Scientist: Our target is an Rrf2 family transcriptional regulator from an unclassified Candidatus Riflebacteria organism, possibly just one domain of it.

Its sequence is: MITREADYAIRTVLYLAQHAGDGAVVTTEISEKMQIPYRFLRKISHHLVEAGILATHRGKQGGIFLARKPAEISLFDILELFDQRAINLNICCQDLSACDRSNLCPIHERLELLQKRLRAEFADCSFADLLGNDRRKSATEA

The starting minibinder is: GVRRAMRLVMELGRELERYVREGGDNRKLRRLTREVIREFKRLIRAGEVKDEQDLYDAEFIVRMLEKGPDEWVLMVLTGEMKKALRRMIRRMQ

The predicted pose of the binder on its target:
Amino acid sequence: MITREADYAIRTVLYLAQHAGDGAVVTTEISEKMQIPYRFLRKISHHLVEAGILATHRGKQGGIFLARKPAEISLFDILELFDQRAINLNICCQDLSACDRSNLCPIHERLELLQKRLRAEFADCSFADLLGNDRRKSATEA
Amino acid sequence: GVRRAMRLVMELGRELERYVREGGDNRKLRRLTREVIREFKRLIRAGEVKDEQDLYDAEFIVRMLEKGPDEWVLMVLTGEMKKALRRMIRRMQ
Repeated sequence: MITREADYAIRTVLYLAQHAGDGAVVTTEISEKMQIPYRFLRKISHHLVEAGILATHRGKQGGIFLARKPAEISLFDILELFDQRAINLNICCQDLSACDRSNLCPIHERLELLQKRLRAEFADCSFADLLGNDRRKSATEA
Repeated sequence: GVRRAMRLVMELGRELERYVREGGDNRKLRRLTREVIREFKRLIRAGEVKDEQDLYDAEFIVRMLEKGPDEWVLMVLTGEMKKALRRMIRRMQ
């Protein structure tokens, strides 16, 4: 299960991608609309700004916006920042006290393949893809 | 004035929508962006932006526009410009 911080970060990026035409968004609005506790949102936003995913509009009623196109932001980008455990299968370290000494473990090799595929799936899922799915559910056939 | 700035921003928004939808030449988009920058700078220098927050917003917009933003960031900035100009127009009434 992804972390609370990763979940909140995904909600934040999605909201901003959906509302880009409205300009920068005040963080209190995101907190209210996406049901994210404000102190978590401030911390998460700071990390996303440092990573170059968000940019800020400074001032008393500052806002945030996406610094990159939704097509250039993937779920992997978010998980790499906020949920290393979602993209790293550390099963050998959790189940075996001496996993470094099991150089040819068949279970380990299979889990490394699964981890590689999992990472690829998250990297292939951009926020543009997520918005496209939402549009198909909401749009009439025209 | 503020009303001229709004007309330029509305024209920029329409051209941006066409550019995003159809692609092609971006000369008109770049020209309108330069005109918007010039008009916002004129408003600032003439003291027509009296509210402290509106002045901060106008200066932020100019700074961001001068970085040469891509069409995505320009779409965000267009929304910011419309909001700022609407506030300025309301304050004049």

How does it sit?

Colleague: Its third and fourth helices face a patch of target loops and strands. On helix 3, Tyr56 lies against target Arg58, while Asp57 and Phe60 meet target His57. On helix 4, Trp72 nestles among target Ala20, Leu66, Arg68, Lys69 and Pro70, and Glu71, Val76, Glu80 and Lys83 extend the interface. Every structure and outcome here is predicted, with no measurements involved. Each variant is compared with the parent, the best design so far.

Scientist: Binder Glu71 forms a salt bridge with target Lys69. Glu80 touches target Gly23 and hydrogen-bonds to His57 and the Ala24 backbone. Does Glu71Lys/Glu80Ser disrupt association?

Colleague: Yes, predicted association weakens, and no reliable pose emerges. Lysine may repel target Lys69, and serine may be too short to replace glutamate, but the effects can't be separated.

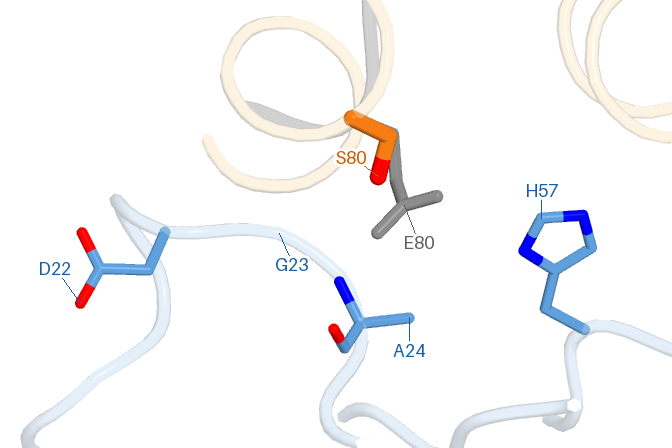
Glu80Ser, overlaid on the parent's pose near target Gly23, Ala24 and His57, with the old side chain gray, the new one orange and target residues blue. Here and below, any dashes link polar atoms that lie close in one sampled model; the discussion ignores those that don't recur across predictions.

Scientist: Met64Asp/Glu80Gln changes that glutamate again, plus a helix 3 methionine with no stable contact. Would dropping it mean missing a better binder?

Colleague: Yes, keep it; it is predicted to bind far better and becomes the parent. Asp64 hydrogen-bonds to target His57, and Gln80 to the target backbone at Ala24 and Gln61. Helix 3 loses some contacts but gains others at target Gly59 and Lys60. Both new side chains plausibly suit this polar surface.

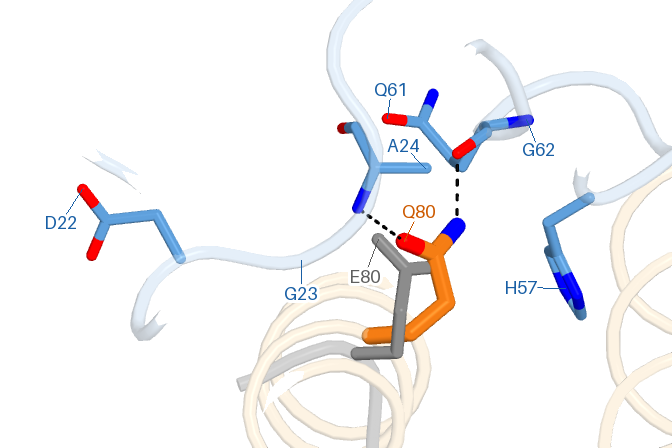
Glu80Gln beside target Ala24, His57 and Gln61.

Scientist: Asp64Met/Arg90Lys replaces that partner of target His57 and an arginine with no lasting contact. Should it bind worse than the parent?

Colleague: Yes, far worse by prediction, with no dependable pose. I suspect position 64, since methionine cannot make aspartate's hydrogen bond.

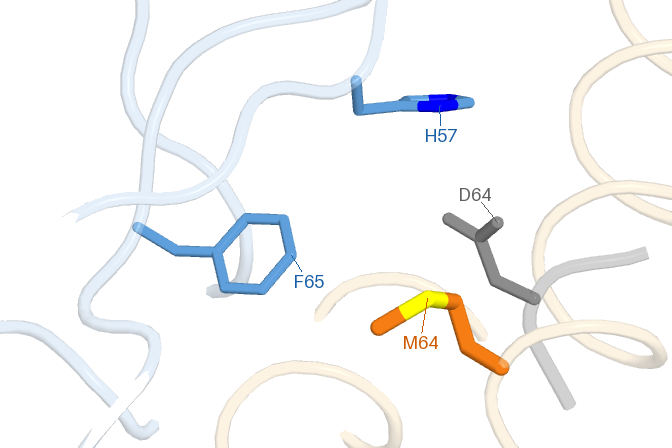
Asp64Met near target His57 and Phe65.

Scientist: Asp64Asn/Val73Gln changes the aspartate and a helix 4 valine resting on target Phe65. Is association disrupted?

Colleague: Yes, severely in the prediction, and placement becomes uncertain. Asparagine keeps aspartate's size without its charge, and glutamine puts a polar group by an aromatic ring. Either could be costly.

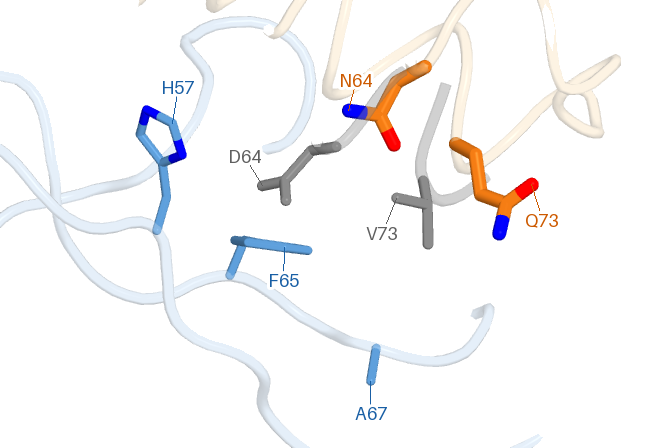
Asp64Asn/Val73Gln near target His57, Phe65 and Ala67.

Scientist: Val73Gln/Arg91Lys changes the same valine and an arginine with no persistent contact. Do we miss a better binder by dropping it?

Colleague: No, drop it; predicted binding declines steeply. Neither new residue holds a contact, and binder Val76 loses target Ala20. Losing the nonpolar packing on target Phe65 is the likelier cause.

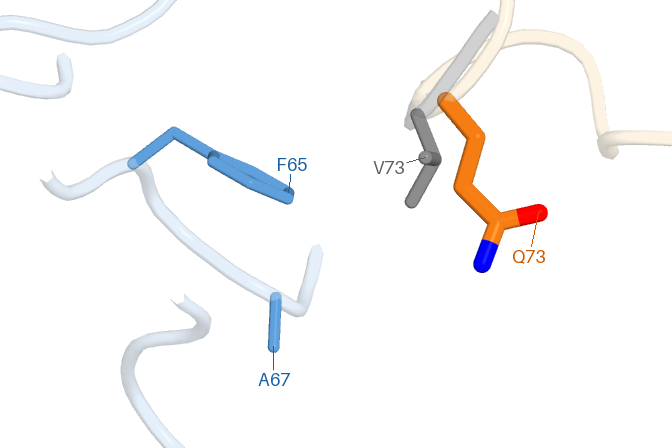
Val73Gln near target Phe65 and Ala67.

Scientist: Binder Ile61 only grazes target His57, while Val76 sits against target Ala20, Gly23 and Phe65. Should Ile61Thr/Val76Tyr bind worse?

Colleague: Yes, it is expected to be far worse, and no trustworthy pose is found. Tyrosine may be too bulky for valine's niche, though the threonine could contribute.

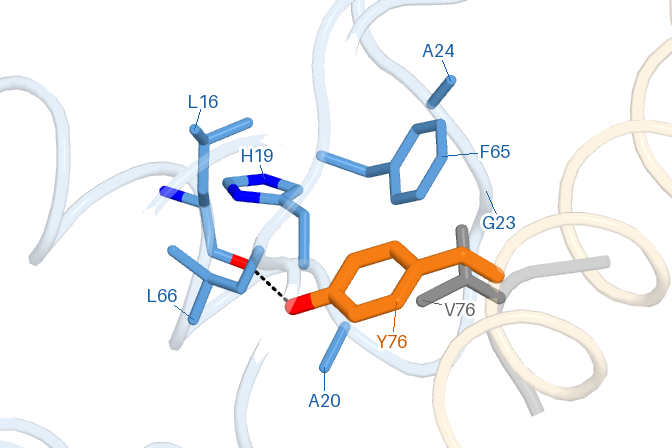
Val76Tyr amid target Ala20, Gly23, Phe65 and Leu66.

Scientist: Does Val73Thr alone, at the contact with target Phe65, disrupt association?

Colleague: Yes, modelled association is weaker. Threonine has nearly valine's shape and still touches the ring, so swapping a methyl for a hydroxyl probably explains the cost. That fits the glutamine variants too.

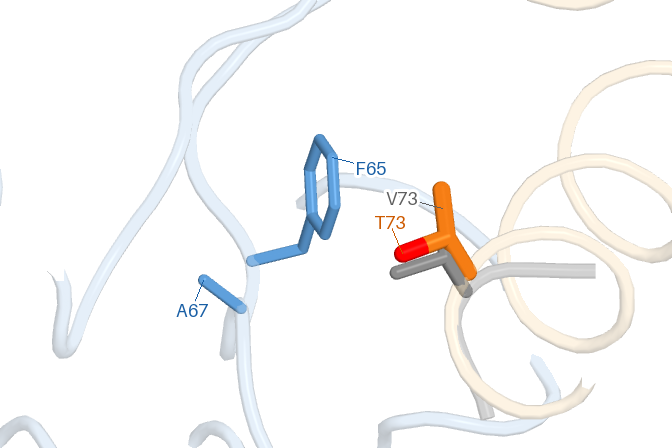
Val73Thr near target Phe65 and Ala67.

Scientist: Asp64Met/Glu71Asp alters the partners of target His57 and Lys69. Would leaving it out lose us a better binder?

Colleague: No, computed binding falls sharply, without a credible pose. The hydrogen bond from position 64 is again impossible, and the shorter acid at 71 may add to the loss.

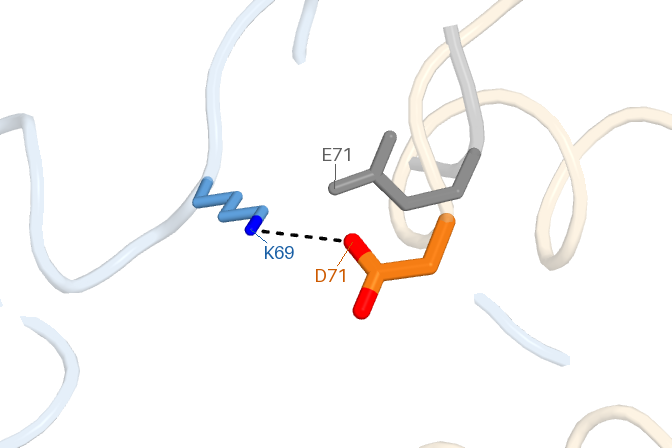
Glu71Asp beside target Lys69.

Scientist: On helix 4, Arg87 leans on target Gln61, and Arg90 has no regular partner. Should Arg87His/Arg90Lys bind worse than the parent?

Colleague: No, it should bind better, and it becomes the parent. His87 still touches target Gln61, Lys90 stays free, and binder Lys83 gains a hydrogen bond to the Gln61 backbone. The smaller histidine may make room, but neither mutation is isolated.

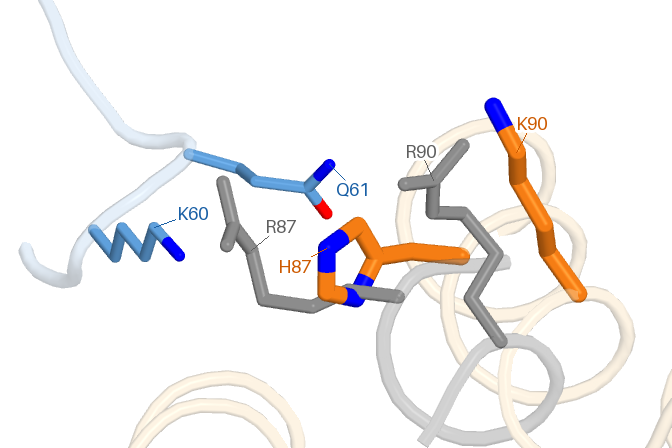
Arg87His/Arg90Lys with target Lys60 and Gln61.

Scientist: Glu71Asp/Gln80Met changes the acid paired with target Lys69 and the glutamine bonded to the target's Ala24 and Gln61 backbone. Does that disrupt association?

Colleague: Yes, greatly, according to the prediction. Asp71 keeps the salt bridge. Met80 lies against target Gly23, Ala24 and His57 without the hydrogen bonds, and binder Lys83 and His87 lose contacts with target Gln61. Packing at 80 seems a poor substitute for polar bonding.

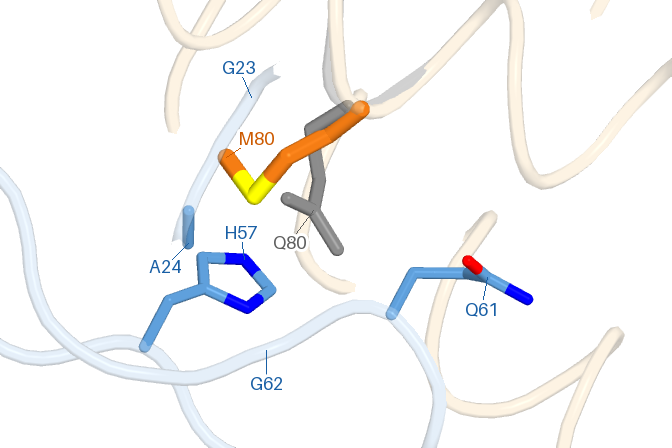
Gln80Met among target Gly23, Ala24, His57 and Gln61.

Scientist: Binder Phe60 now rests on target Arg58 and Gly59, and Val76 on Ala20, Gly23 and Phe65. If I discard Phe60Tyr/Val76Asn, do I miss a better binder?

Colleague: No, predicted binding drops heavily, and the pose is unresolved. Asparagine may be too polar for that niche, which, together with the Val76Tyr variant, suggests a compact nonpolar preference. Tyr60 could share the blame.

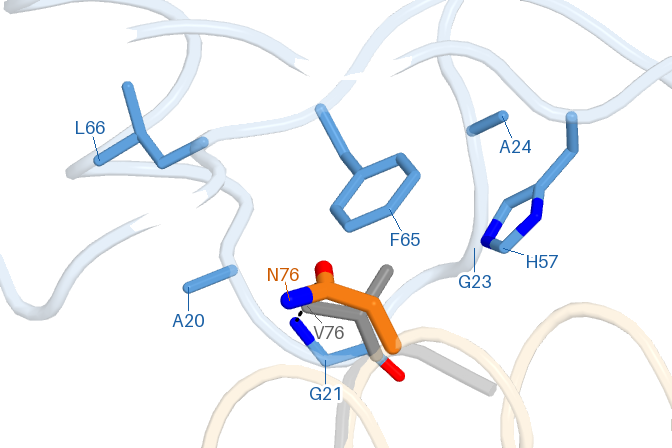
Val76Asn near target Ala20, Gly23 and Phe65.

Scientist: Arg21 on binder helix 1 has no stable contact, and Gly79 on helix 4 just brushes target Gly21, Asp22 and Gly23. Should Arg21Tyr/Gly79Val bind worse?

Colleague: Yes, far worse in the model, with no convincing placement. A branched side chain at 79 may crowd that target loop, although an indirect effect of Tyr21 remains possible.

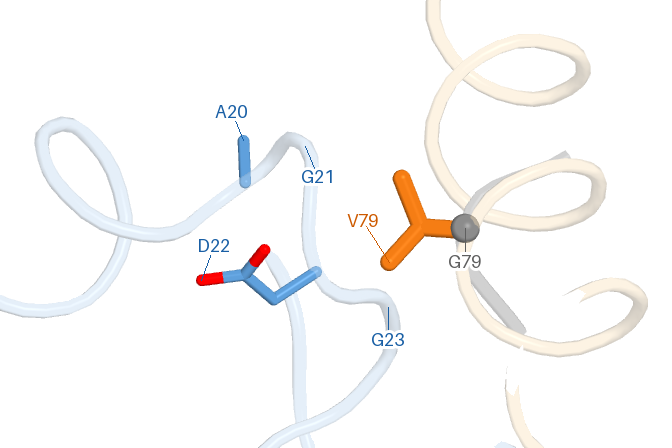
Gly79Val, overlaid on the parent's pose near target Gly21, Asp22 and Gly23.

Scientist: Asp64 bonds to target His57, and Lys83 to the target backbone at Ala24 and Gln61. Does Asp64Gln/Lys83Ser disrupt association?

Colleague: Yes, the predicted loss is large, and no pose is reliable. Glutamine is longer than aspartate and uncharged, while serine probably cannot span lysine's distance.

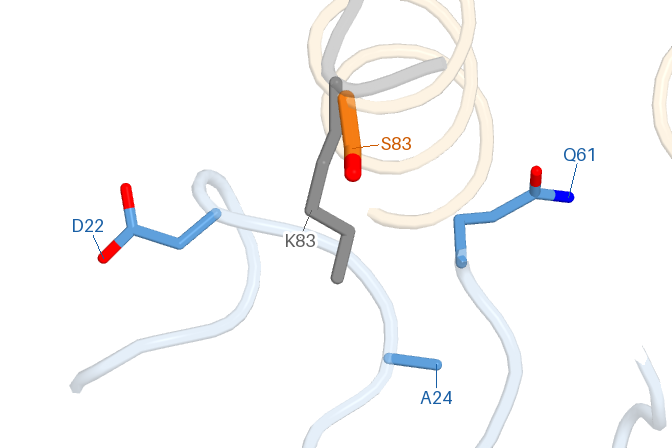
Lys83Ser near target Asp22, Ala24 and Gln61.

Scientist: Gln53 on binder helix 3 touches target Lys60. Would dropping Gln53Ser mean missing a better binder?

Colleague: Yes, keep it; predicted binding improves, making it the parent. Serine retains that contact, and binder Asp57 gains packing on target Gln61 while His87 largely loses it. Perhaps the shorter side chain lets helix 3 settle against the loop.

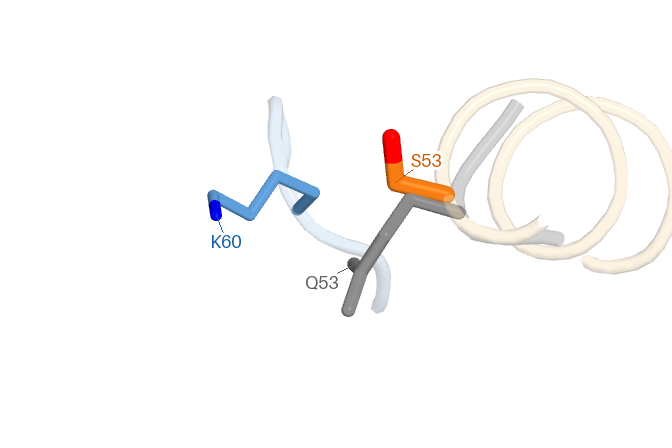
Gln53Ser beside target Lys60.

Scientist: Binder Thr78 has no consistent contact, and His87 now only skims target Gln61. Should Thr78Ile/His87Arg bind worse?

Colleague: No, it should bind about the same, so the parent stays. Ile78 finds no partner. Arg87 hydrogen-bonds to target Gln61, but binder Lys83 loses its bond to that residue and Glu71 its salt bridge. These changes may cancel.

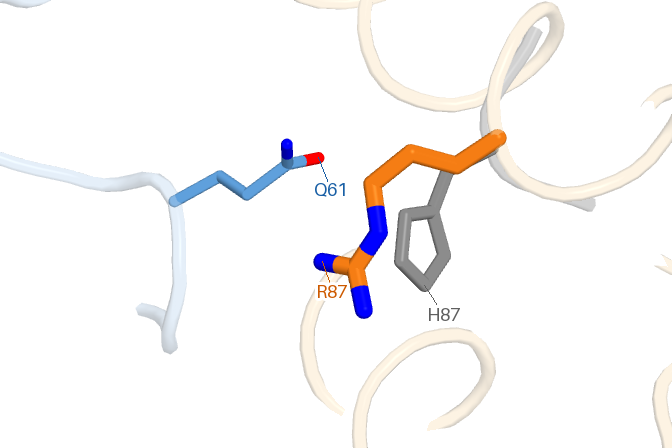
His87Arg beside target Gln61.

Scientist: Met75Tyr/Thr78Ile pairs that threonine mutation with one at a helix 4 methionine touching target Ala20. Is association disrupted?

Colleague: No, it is predicted to be promoted, and this becomes the parent. Tyr75 covers target Ala20 and Gly21, and binder His87 regains target Gln61. The broad ring plausibly suits this loop of small residues, though Ile78, still without contacts, might help indirectly.

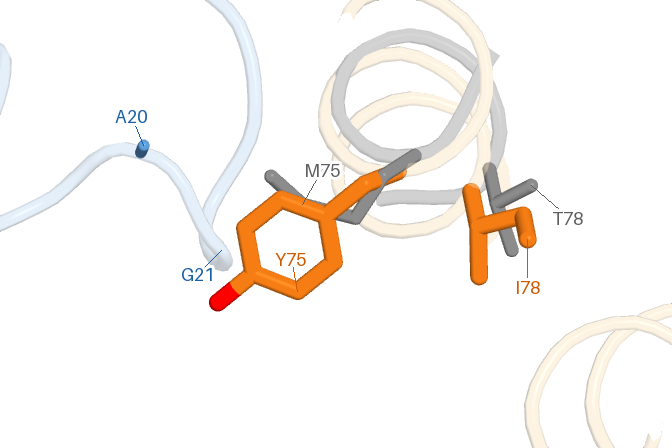
Met75Tyr/Thr78Ile with target Ala20 and Gly21.

Scientist: Asp64 still packs against and bonds to target His57. Do we miss a better binder by dropping Asp64Met alone?

Colleague: No, predicted binding declines dramatically. Met64 holds no contact, and binder Asp57 leaves target Gly59 and Lys60 to bond with His57, which Phe60 also touches, as at the start. This isolates position 64 and suggests that its aspartate, by engaging the histidine, frees binder Asp57 to grip the loop.

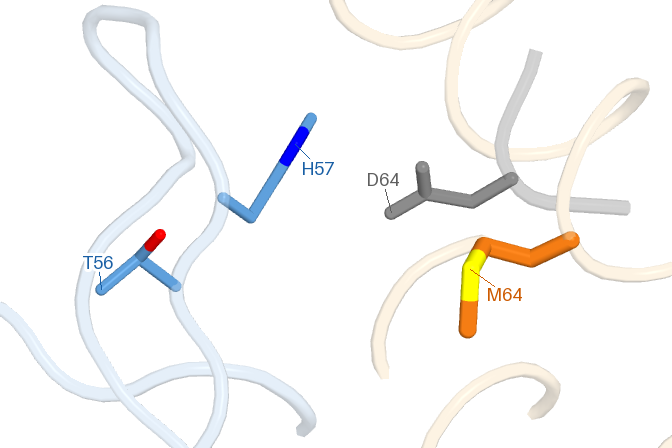
Asp64Met near target Thr56 and His57.

Scientist: Which design is best overall?

Colleague: The one carrying Gln53Ser/Met64Asp/Met75Tyr/Thr78Ile/Glu80Gln/Arg87His/Arg90Lys. It is predicted to bind far better than the start, with a confidently modelled interface.

Its sequence is: GVRRAMRLVMELGRELERYVREGGDNRKLRRLTREVIREFKRLIRAGEVKDESDLYDAEFIVRDLEKGPDEWVLYVLIGQMKKALRHMIKRMQ

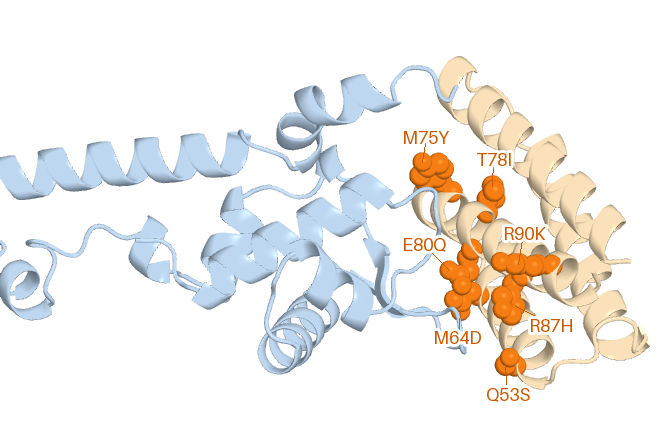
The final complex, with the target pale blue, the binder pale orange and side chains differing from the start as orange spheres.

Scientist: What does this target want from a binder?

Colleague: The predictions favor Asp64 against target His57 and nonpolar Val73 against target Phe65. Small Ser53 suits the target's Gly59 to Gln61 loop, which binder Asp57 also grips. Evidence from paired mutations supports long hydrogen-bonding side chains, Gln80 and Lys83, reaching the target backbone, along with compact Val76, aromatic Tyr75 and glycine at 79. Trp72 makes broad contacts but is never varied.

They disfavor methionine at 64 and polar residues at 73. Less certainly, avoid other replacements for Asp64, bulk at 76 or 79, polarity at 76, a positive charge facing target Lys69, and side chains at 80 or 83 that cannot bond to the target backbone.